Researcher: The target is a BLUF domain-containing protein from Sphingomonadales.

Target sequence: MISQYVYISTAQGLSRDQVQAILDSCARNNVEHGVTGLLLYNGRNFLQLLEGDKVAVDQLMTIIEKDPRHAGLAILHKGEVDARVCPDWAMKWIAISDAFDLRQERLEEDLPKAVDPAIHKIVMNFAMLN

Starting minibinder: SRRKLIKLIKYLEEKEEQYKRAGDYDRAKTMFILIRLLDDIKDAEEKGKEEVEKVLDILEKAKKRAEKDIRKKVKKLIELYRKELQ

Predicted complex (target, then binder):
Amino acid sequence: MISQYVYISTAQGLSRDQVQAILDSCARNNVEHGVTGLLLYNGRNFLQLLEGDKVAVDQLMTIIEKDPRHAGLAILHKGEVDARVCPDWAMKWIAISDAFDLRQERLEEDLPKAVDPAIHKIVMNFAMLN
Amino acid sequence: SRRKLIKLIKYLEEKEEQYKRAGDYDRAKTMFILIRLLDDIKDAEEKGKEEVEKVLDILEKAKKRAEKDIRKKVKKLIELYRKELQ
Repeated sequence: MISQYVYISTAQGLSRDQVQAILDSCARNNVEHGVTGLLLYNGRNFLQLLEGDKVAVDQLMTIIEKDPRHAGLAILHKGEVDARVCPDWAMKWIAISDAFDLRQERLEEDLPKAVDPAIHKIVMNFAMLN
Repeated sequence: SRRKLIKLIKYLEEKEEQYKRAGDYDRAKTMFILIRLLDDIKDAEEKGKEEVEKVLDILEKAKKRAEKDIRKKVKKLIELYRKELQ
């Protein structure tokens, strides 16, 4: 019933303020489409989870894939779940700790507990990509 | 086919590390993408043939990002899995 997409896109060298501006834009679009999600940034790439009604999410993904500003976009996961994992967030920024030793622990604390193991694995590996 | 999947993942993990050390982050990202999708086949096998087909369709599109040698290896793996699903 709820469709989920996880995708990666290129966004090299963004400041904290630039990431926040992108988060705000994503949140506005998500509200308009009834979609919720997560965003991570590792200095080179965004990782995003989008979830919602299948029609709404598929429509939004089509828009995102056609946007020339989304260079290097690749889908990593496509799935369906009974309930949203981030129902309260139009787009939630989950930070990747600069402290390498604490990175996995901090991500475990910040990720929604209901996240599918496949998505959890992708997120953890993405945090180590840089 | 499970053995060949694991072998390909290990090969791509080695390539990812090599590209990262060389500063070729675009090729390293391509390895990351392929590894995640290949690893997803393991989980999809536990859920059934339909889930495997969904991952293979995504992998078909993603493999086009890779250089020729790697693209061929991924294509052969996809063909192997599709035969087994029939």

Modeller: All structures and binding effects here are computed predictions, not laboratory measurements.

Researcher: What happens with E16K, K29R and D40A in the binder?

Modeller: This design comes out behind its parent, the starting sequence, in the prediction. In the parent, binder Lys29 rests against target Ile8 and Asn45 and hydrogen-bonds to Thr10, Asn45 and the Gly72 backbone. Binder Asp40 hydrogen-bonds to target His77, while Glu16 grazes target Leu129. The variant has no reliable placement, and no single replacement can be blamed.

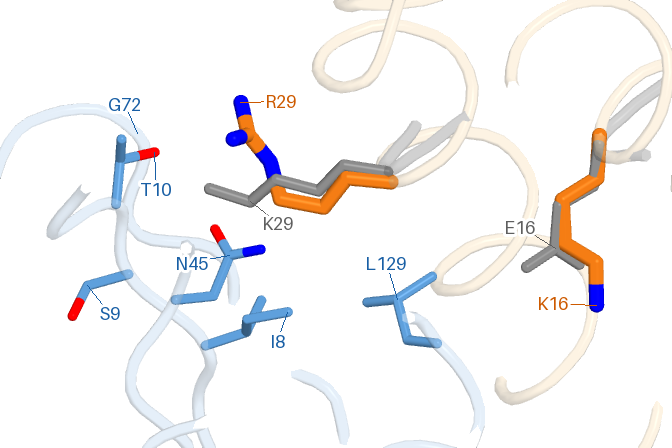
K29R and E16K overlaid on the parent's pose, with old side chains gray, new ones orange, and target residues, including Ile8, Asn45 and Leu129, blue. In every panel, a dashed line is a polar contact in that particular model; only those that persist from model to model count as bonds in the text.

Researcher: And K29F alone?

Modeller: The calculation disfavors it. Phenylalanine offers a nonpolar surface but cannot donate lysine's hydrogen bonds. That may be the cost, though the variant's contacts are too uncertain to read.

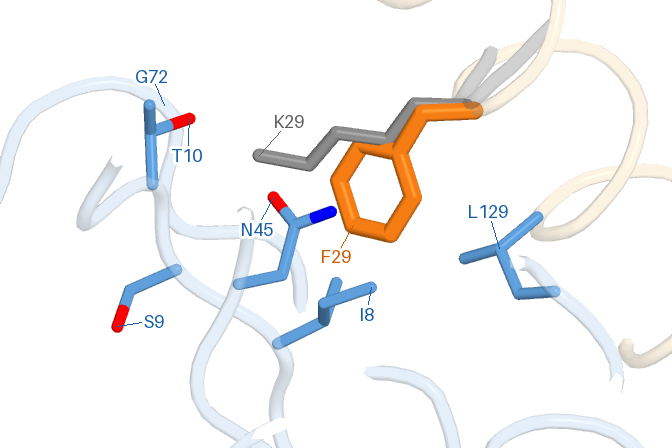
K29F overlaid on the parent's pose, near target Ile8, Thr10, Asn45 and Gly72.

Researcher: What about F32Y, K47Q and R65A?

Modeller: Together they come out behind in the prediction, with no dependable binding arrangement. The parent's Phe32, on helix 2, nestles among target Ile8, Asn125, Phe126 and Leu129, a mostly nonpolar patch where a hydroxyl might fit poorly. Binder Arg65 touches target Gly72 and Ala74 and hydrogen-bonds to the Leu73 backbone, whereas binder Lys47 has no consistent partner. Their effects cannot be separated.

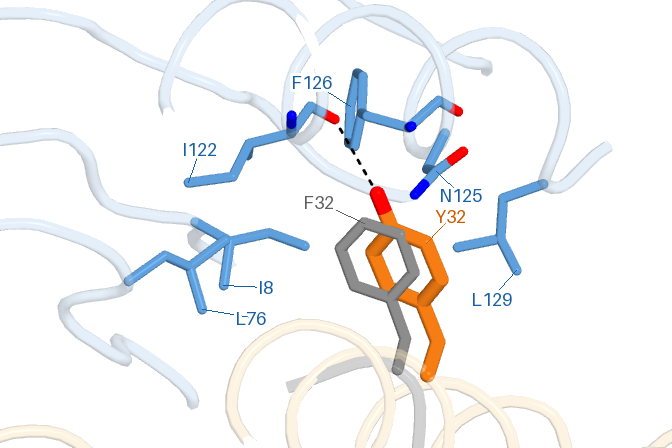
F32Y among target Ile8, Asn125, Phe126 and Leu129.

Researcher: How does E16R with I33M fare?

Modeller: It is disfavored by the calculation. The parent's Ile33 lies against target strand residues Ile8, Ala74 and Leu76. Longer, more flexible methionine may suit that surface less well, but the complex is uncertain, and the charge reversal at binder position 16 could also matter.

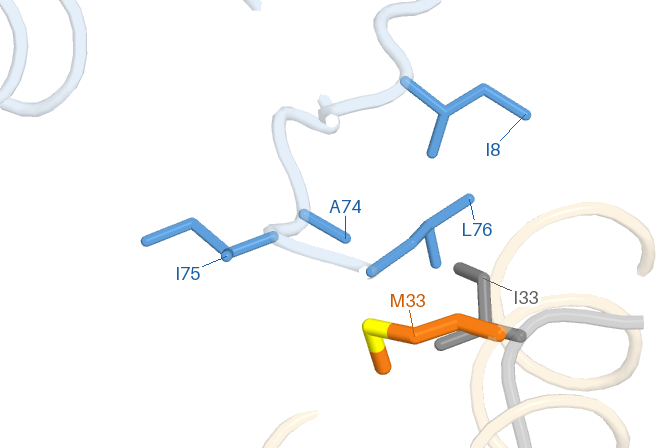
I33M beside target Ile8, Ala74 and Leu76.

Researcher: What does K29Y do?

Modeller: It comes out behind in the prediction, without a trustworthy pose. Tyrosine can hydrogen-bond, but its rigid ring may be unable to reach target Thr10, Asn45 and Gly72 as lysine does.

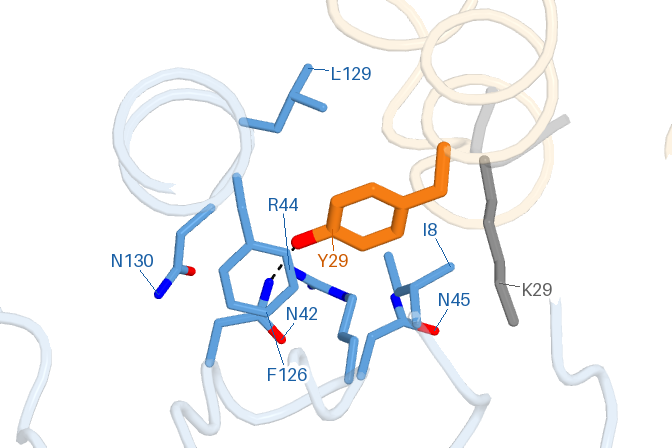
K29Y near target Ile8, Arg44, Asn45 and Leu129.

Researcher: And reversing the charge, with K29E?

Modeller: The calculation disfavors that too, and gives no clear placement. Glutamate accepts hydrogen bonds where lysine donates them, making it a poor partner for a backbone carbonyl. Along with the aromatic replacements, this suggests the site prefers a flexible donor.

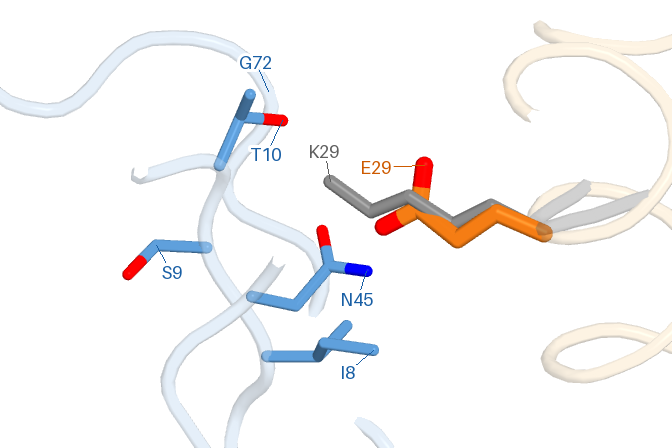
K29E overlaid on the parent's pose, near target Thr10, Asn45 and Gly72.

Researcher: What about V55Y, on helix 3?

Modeller: It comes out far ahead in the prediction and becomes the parent. Binder Val55 has no lasting target contact, whereas tyrosine leans against target His77 and hydrogen-bonds to it and to the Lys78 backbone. The longer side chain apparently bridges a gap to this strand. Elsewhere, binder Lys20 gains a hydrogen bond to the target's Met128 backbone, and target Lys121 gains packing from binder Asp39 and a salt bridge from binder Asp43.

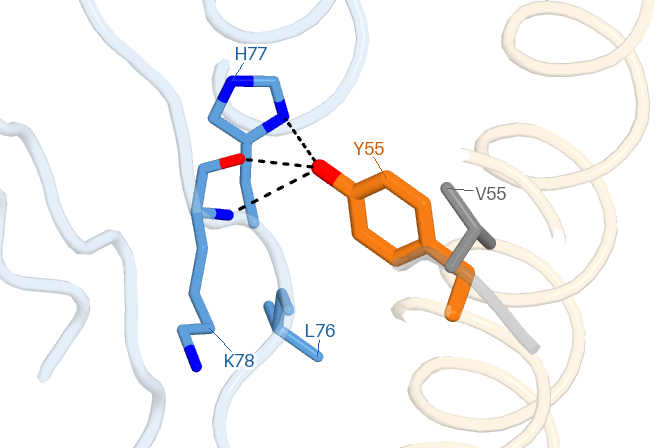
V55Y beside target Leu76, His77 and Lys78.

Researcher: On that parent, what do R36T and I58F do?

Modeller: The calculation favors the pair, and both carry forward. Binder Arg36 contacts target Ile122 and Asn125, while the compact threonine meets Leu76 and Ile122. Binder Phe58 keeps isoleucine's contact with target Ile75 and extends to Lys78. Either could improve the nonpolar fit. This comes despite losing the newly gained contacts with target Lys121, which now has the like-charged binder Lys42 nearby.

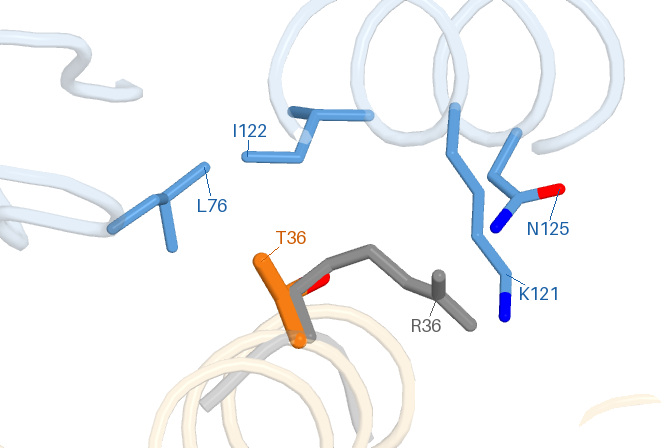
R36T near target Leu76, Ile122 and Asn125.

Researcher: How about E16Y and E51Y?

Modeller: That design comes out behind in the prediction. The binder's glutamates only skim the target, whereas Tyr16 settles against target Leu129 and Tyr51 hydrogen-bonds to target Glu80. However, binder Lys20 loses its contact with Leu129, and binder Lys54 its hydrogen bond to the target's Lys78 backbone. The new contacts may displace more useful ones.

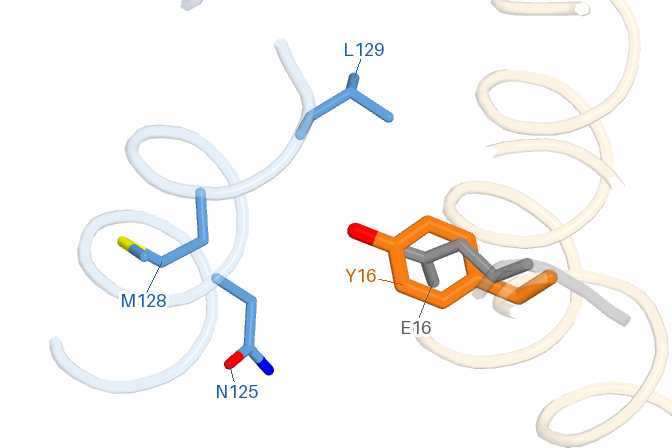
E16Y near target Asn125, Met128 and Leu129.

Researcher: What follows from Y55F with F58D?

Modeller: The calculation strongly disfavors it. Lacking the hydroxyl, binder Phe55 loses the hydrogen bond to the target's Lys78 backbone, leaves His77 and merely brushes Lys78. Binder Asp58 forms a salt bridge with that lysine but gives up the ring's packing there and against target Ile75. Hydrogen bonds from binder Lys29 to target Asn45 and from binder Lys54 to the Lys78 backbone also disappear. The charge pairing seems poor compensation.

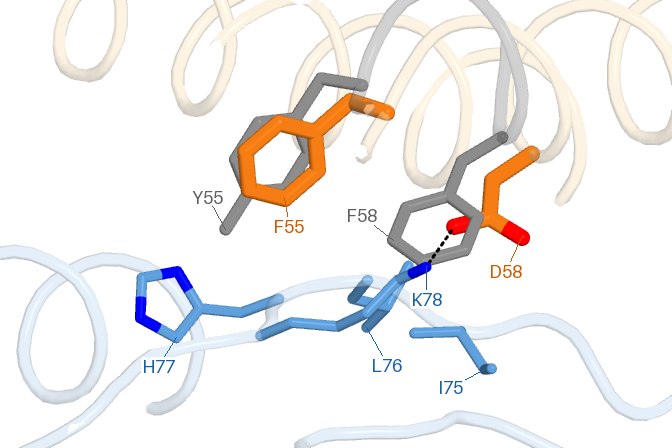
Y55F and F58D beside target Ile75, His77 and Lys78.

Researcher: And Y55L by itself?

Modeller: It comes out far behind in the prediction. Like valine, leucine makes no stable target contact. Binder Lys54 also loses its backbone hydrogen bond to target Lys78 and sits near that residue's positive charge. Hydrophobicity alone appears insufficient here, so tyrosine's reach and hydroxyl probably matter.

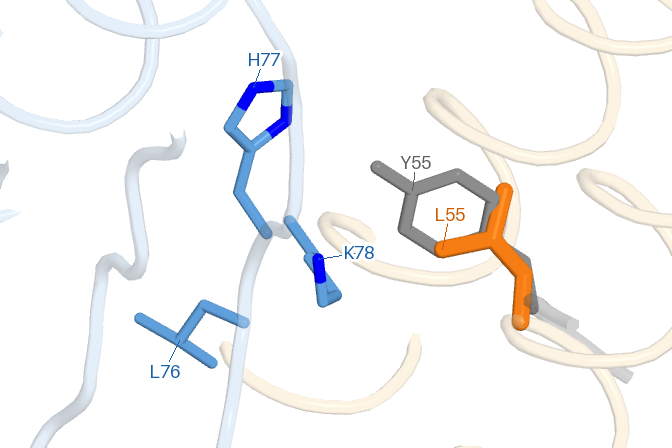
Y55L beside target Leu76, His77 and Lys78.

Researcher: What about K29N and F58L?

Modeller: The pair is disfavored by the calculation. The shorter binder Asn29 touches target Leu129 but drops lysine's contacts with Ile8, Thr10 and Asn45. Binder Leu58 keeps target Ile75 and loses Lys78. Reduced reach at either position could explain it.

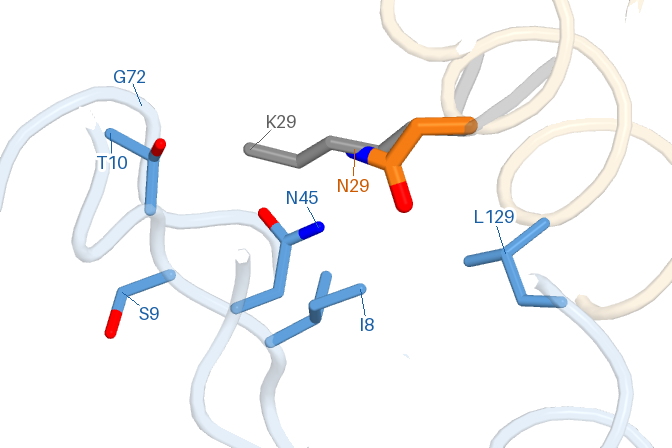
K29N near target Ile8, Thr10, Asn45 and Leu129.

Researcher: How do K29R, L37R and F58Y fare together?

Modeller: They come out far behind in the prediction, and the binder cannot be placed with confidence. The parent's Leu37 rests on target Leu76, so arginine might bring a charge onto a nonpolar patch. The bulkier tip at binder position 29 or the added hydroxyl at 58 could also contribute.

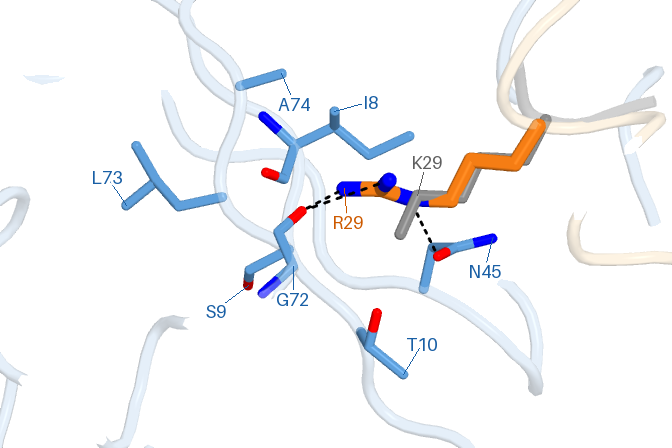
K29R near target Ile8, Thr10, Asn45 and Gly72.

Researcher: What happens with I33V, D40Q and R65S?

Modeller: This design is favored by the calculation and becomes the parent. Binder Val33 keeps target Ala74 and Leu76 but loses Ile8. Binder Gln40 retains aspartate's hydrogen bond to target His77 and adds one to the Leu76 backbone. Binder Ser65 gives up arginine's bonds to the target's Gly72 and Leu73 backbone. Elsewhere, binder Lys29 leaves target Asn45, and binder Lys42 no longer sits near target Lys121. The added bond and reduced repulsion may outweigh the losses, but no replacement can be credited alone.

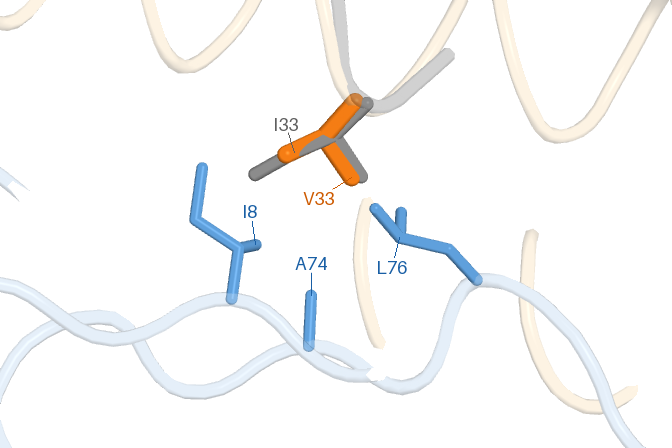
I33V beside target Ile8, Ala74 and Leu76.

Researcher: And V33L, E51W and Y55W?

Modeller: The calculation disfavors them by a wide margin and finds no convincing arrangement. Tryptophan lacks the hydroxyl of binder Tyr55, which would fit the earlier results there. But leucine also reshapes the contact with target Ala74 and Leu76, and binder Trp51 adds bulk where glutamate only grazes target Lys78, so the cause stays open.

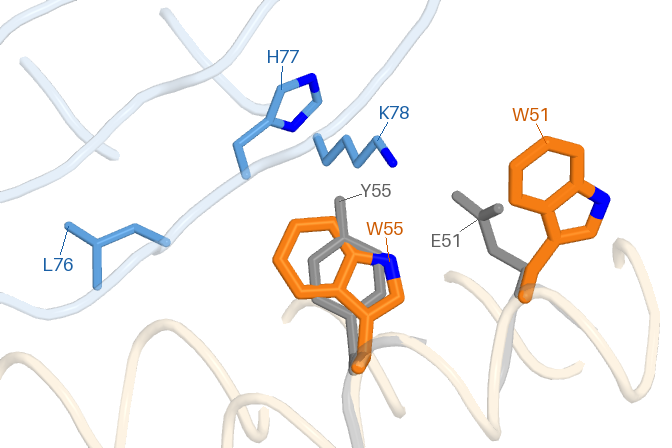
Y55W and E51W overlaid on the parent's pose, beside target Leu76, His77 and Lys78.

Researcher: What does D26E do?

Modeller: It comes out about level in the prediction, so the parent stays. Neither aspartate nor glutamate at this helix 2 position engages the target consistently, and the charge is unchanged.

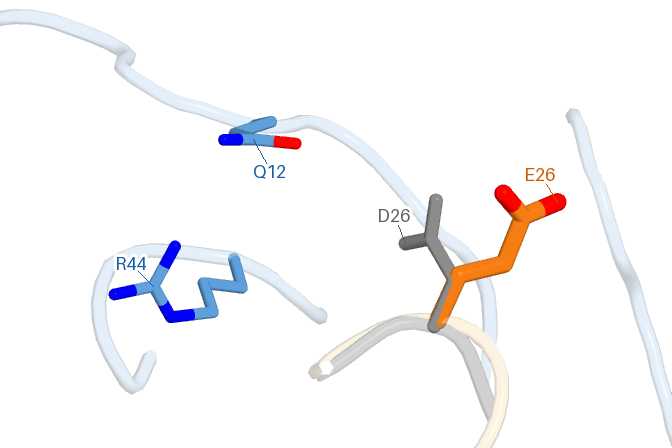
D26E with target Gln12 and Arg44.

Researcher: Which design is best overall?

Modeller: The one carrying I33V, R36T, D40Q, V55Y, I58F and R65S. It comes out far ahead of the start in the prediction, with a confidently modelled interface.

Its sequence: SRRKLIKLIKYLEEKEEQYKRAGDYDRAKTMFVLITLLDQIKDAEEKGKEEVEKYLDFLEKAKKSAEKDIRKKVKKLIELYRKELQ

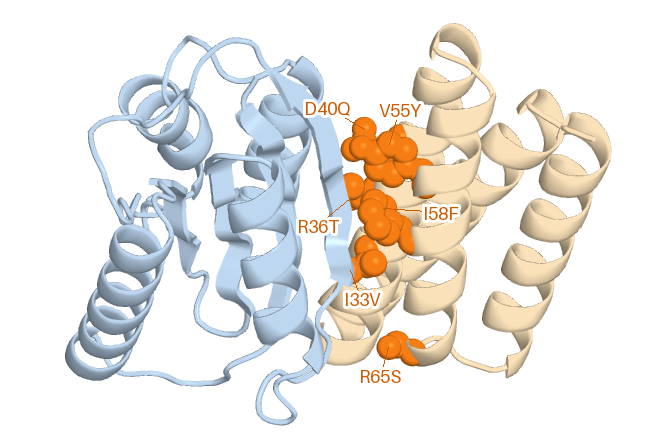
The whole final complex, with the target pale blue, the binder pale orange, and side chains that differ from the start as orange spheres.

Researcher: So what does this target want from a binder?

Modeller: The predictions favor a largely nonpolar face on helix 2. Binder Phe32 sits among target Ile8, Leu76, Asn125, Phe126 and Leu129, while the binder's smaller Val33, Thr36 and Leu37 gather around that same Leu76. Binder position 29 does best with lysine, which in the final design lies against target Ile8 and Leu129 and hydrogen-bonds to the Gly72 backbone.

They also favor side chains long enough to engage the target strand from Ile75 to Lys78. Binder Tyr55 has the clearest support, combining ring contact with a backbone hydrogen bond. The binder's Gln40 and Lys54 also bond to that backbone, and Phe58 adds aromatic packing. Around the edges, binder Asp39 pairs with target Lys121, binder Tyr25 meets target Arg44, and binder Lys20 reaches target Met128 and Leu129.

The calculation disfavors aromatic or acidic residues at binder position 29 and aliphatic ones at 55. Less certainly, since those replacements come in groups, it argues against charge at 37 or 58, a hydroxyl at 32, and large rings at 16 and 51.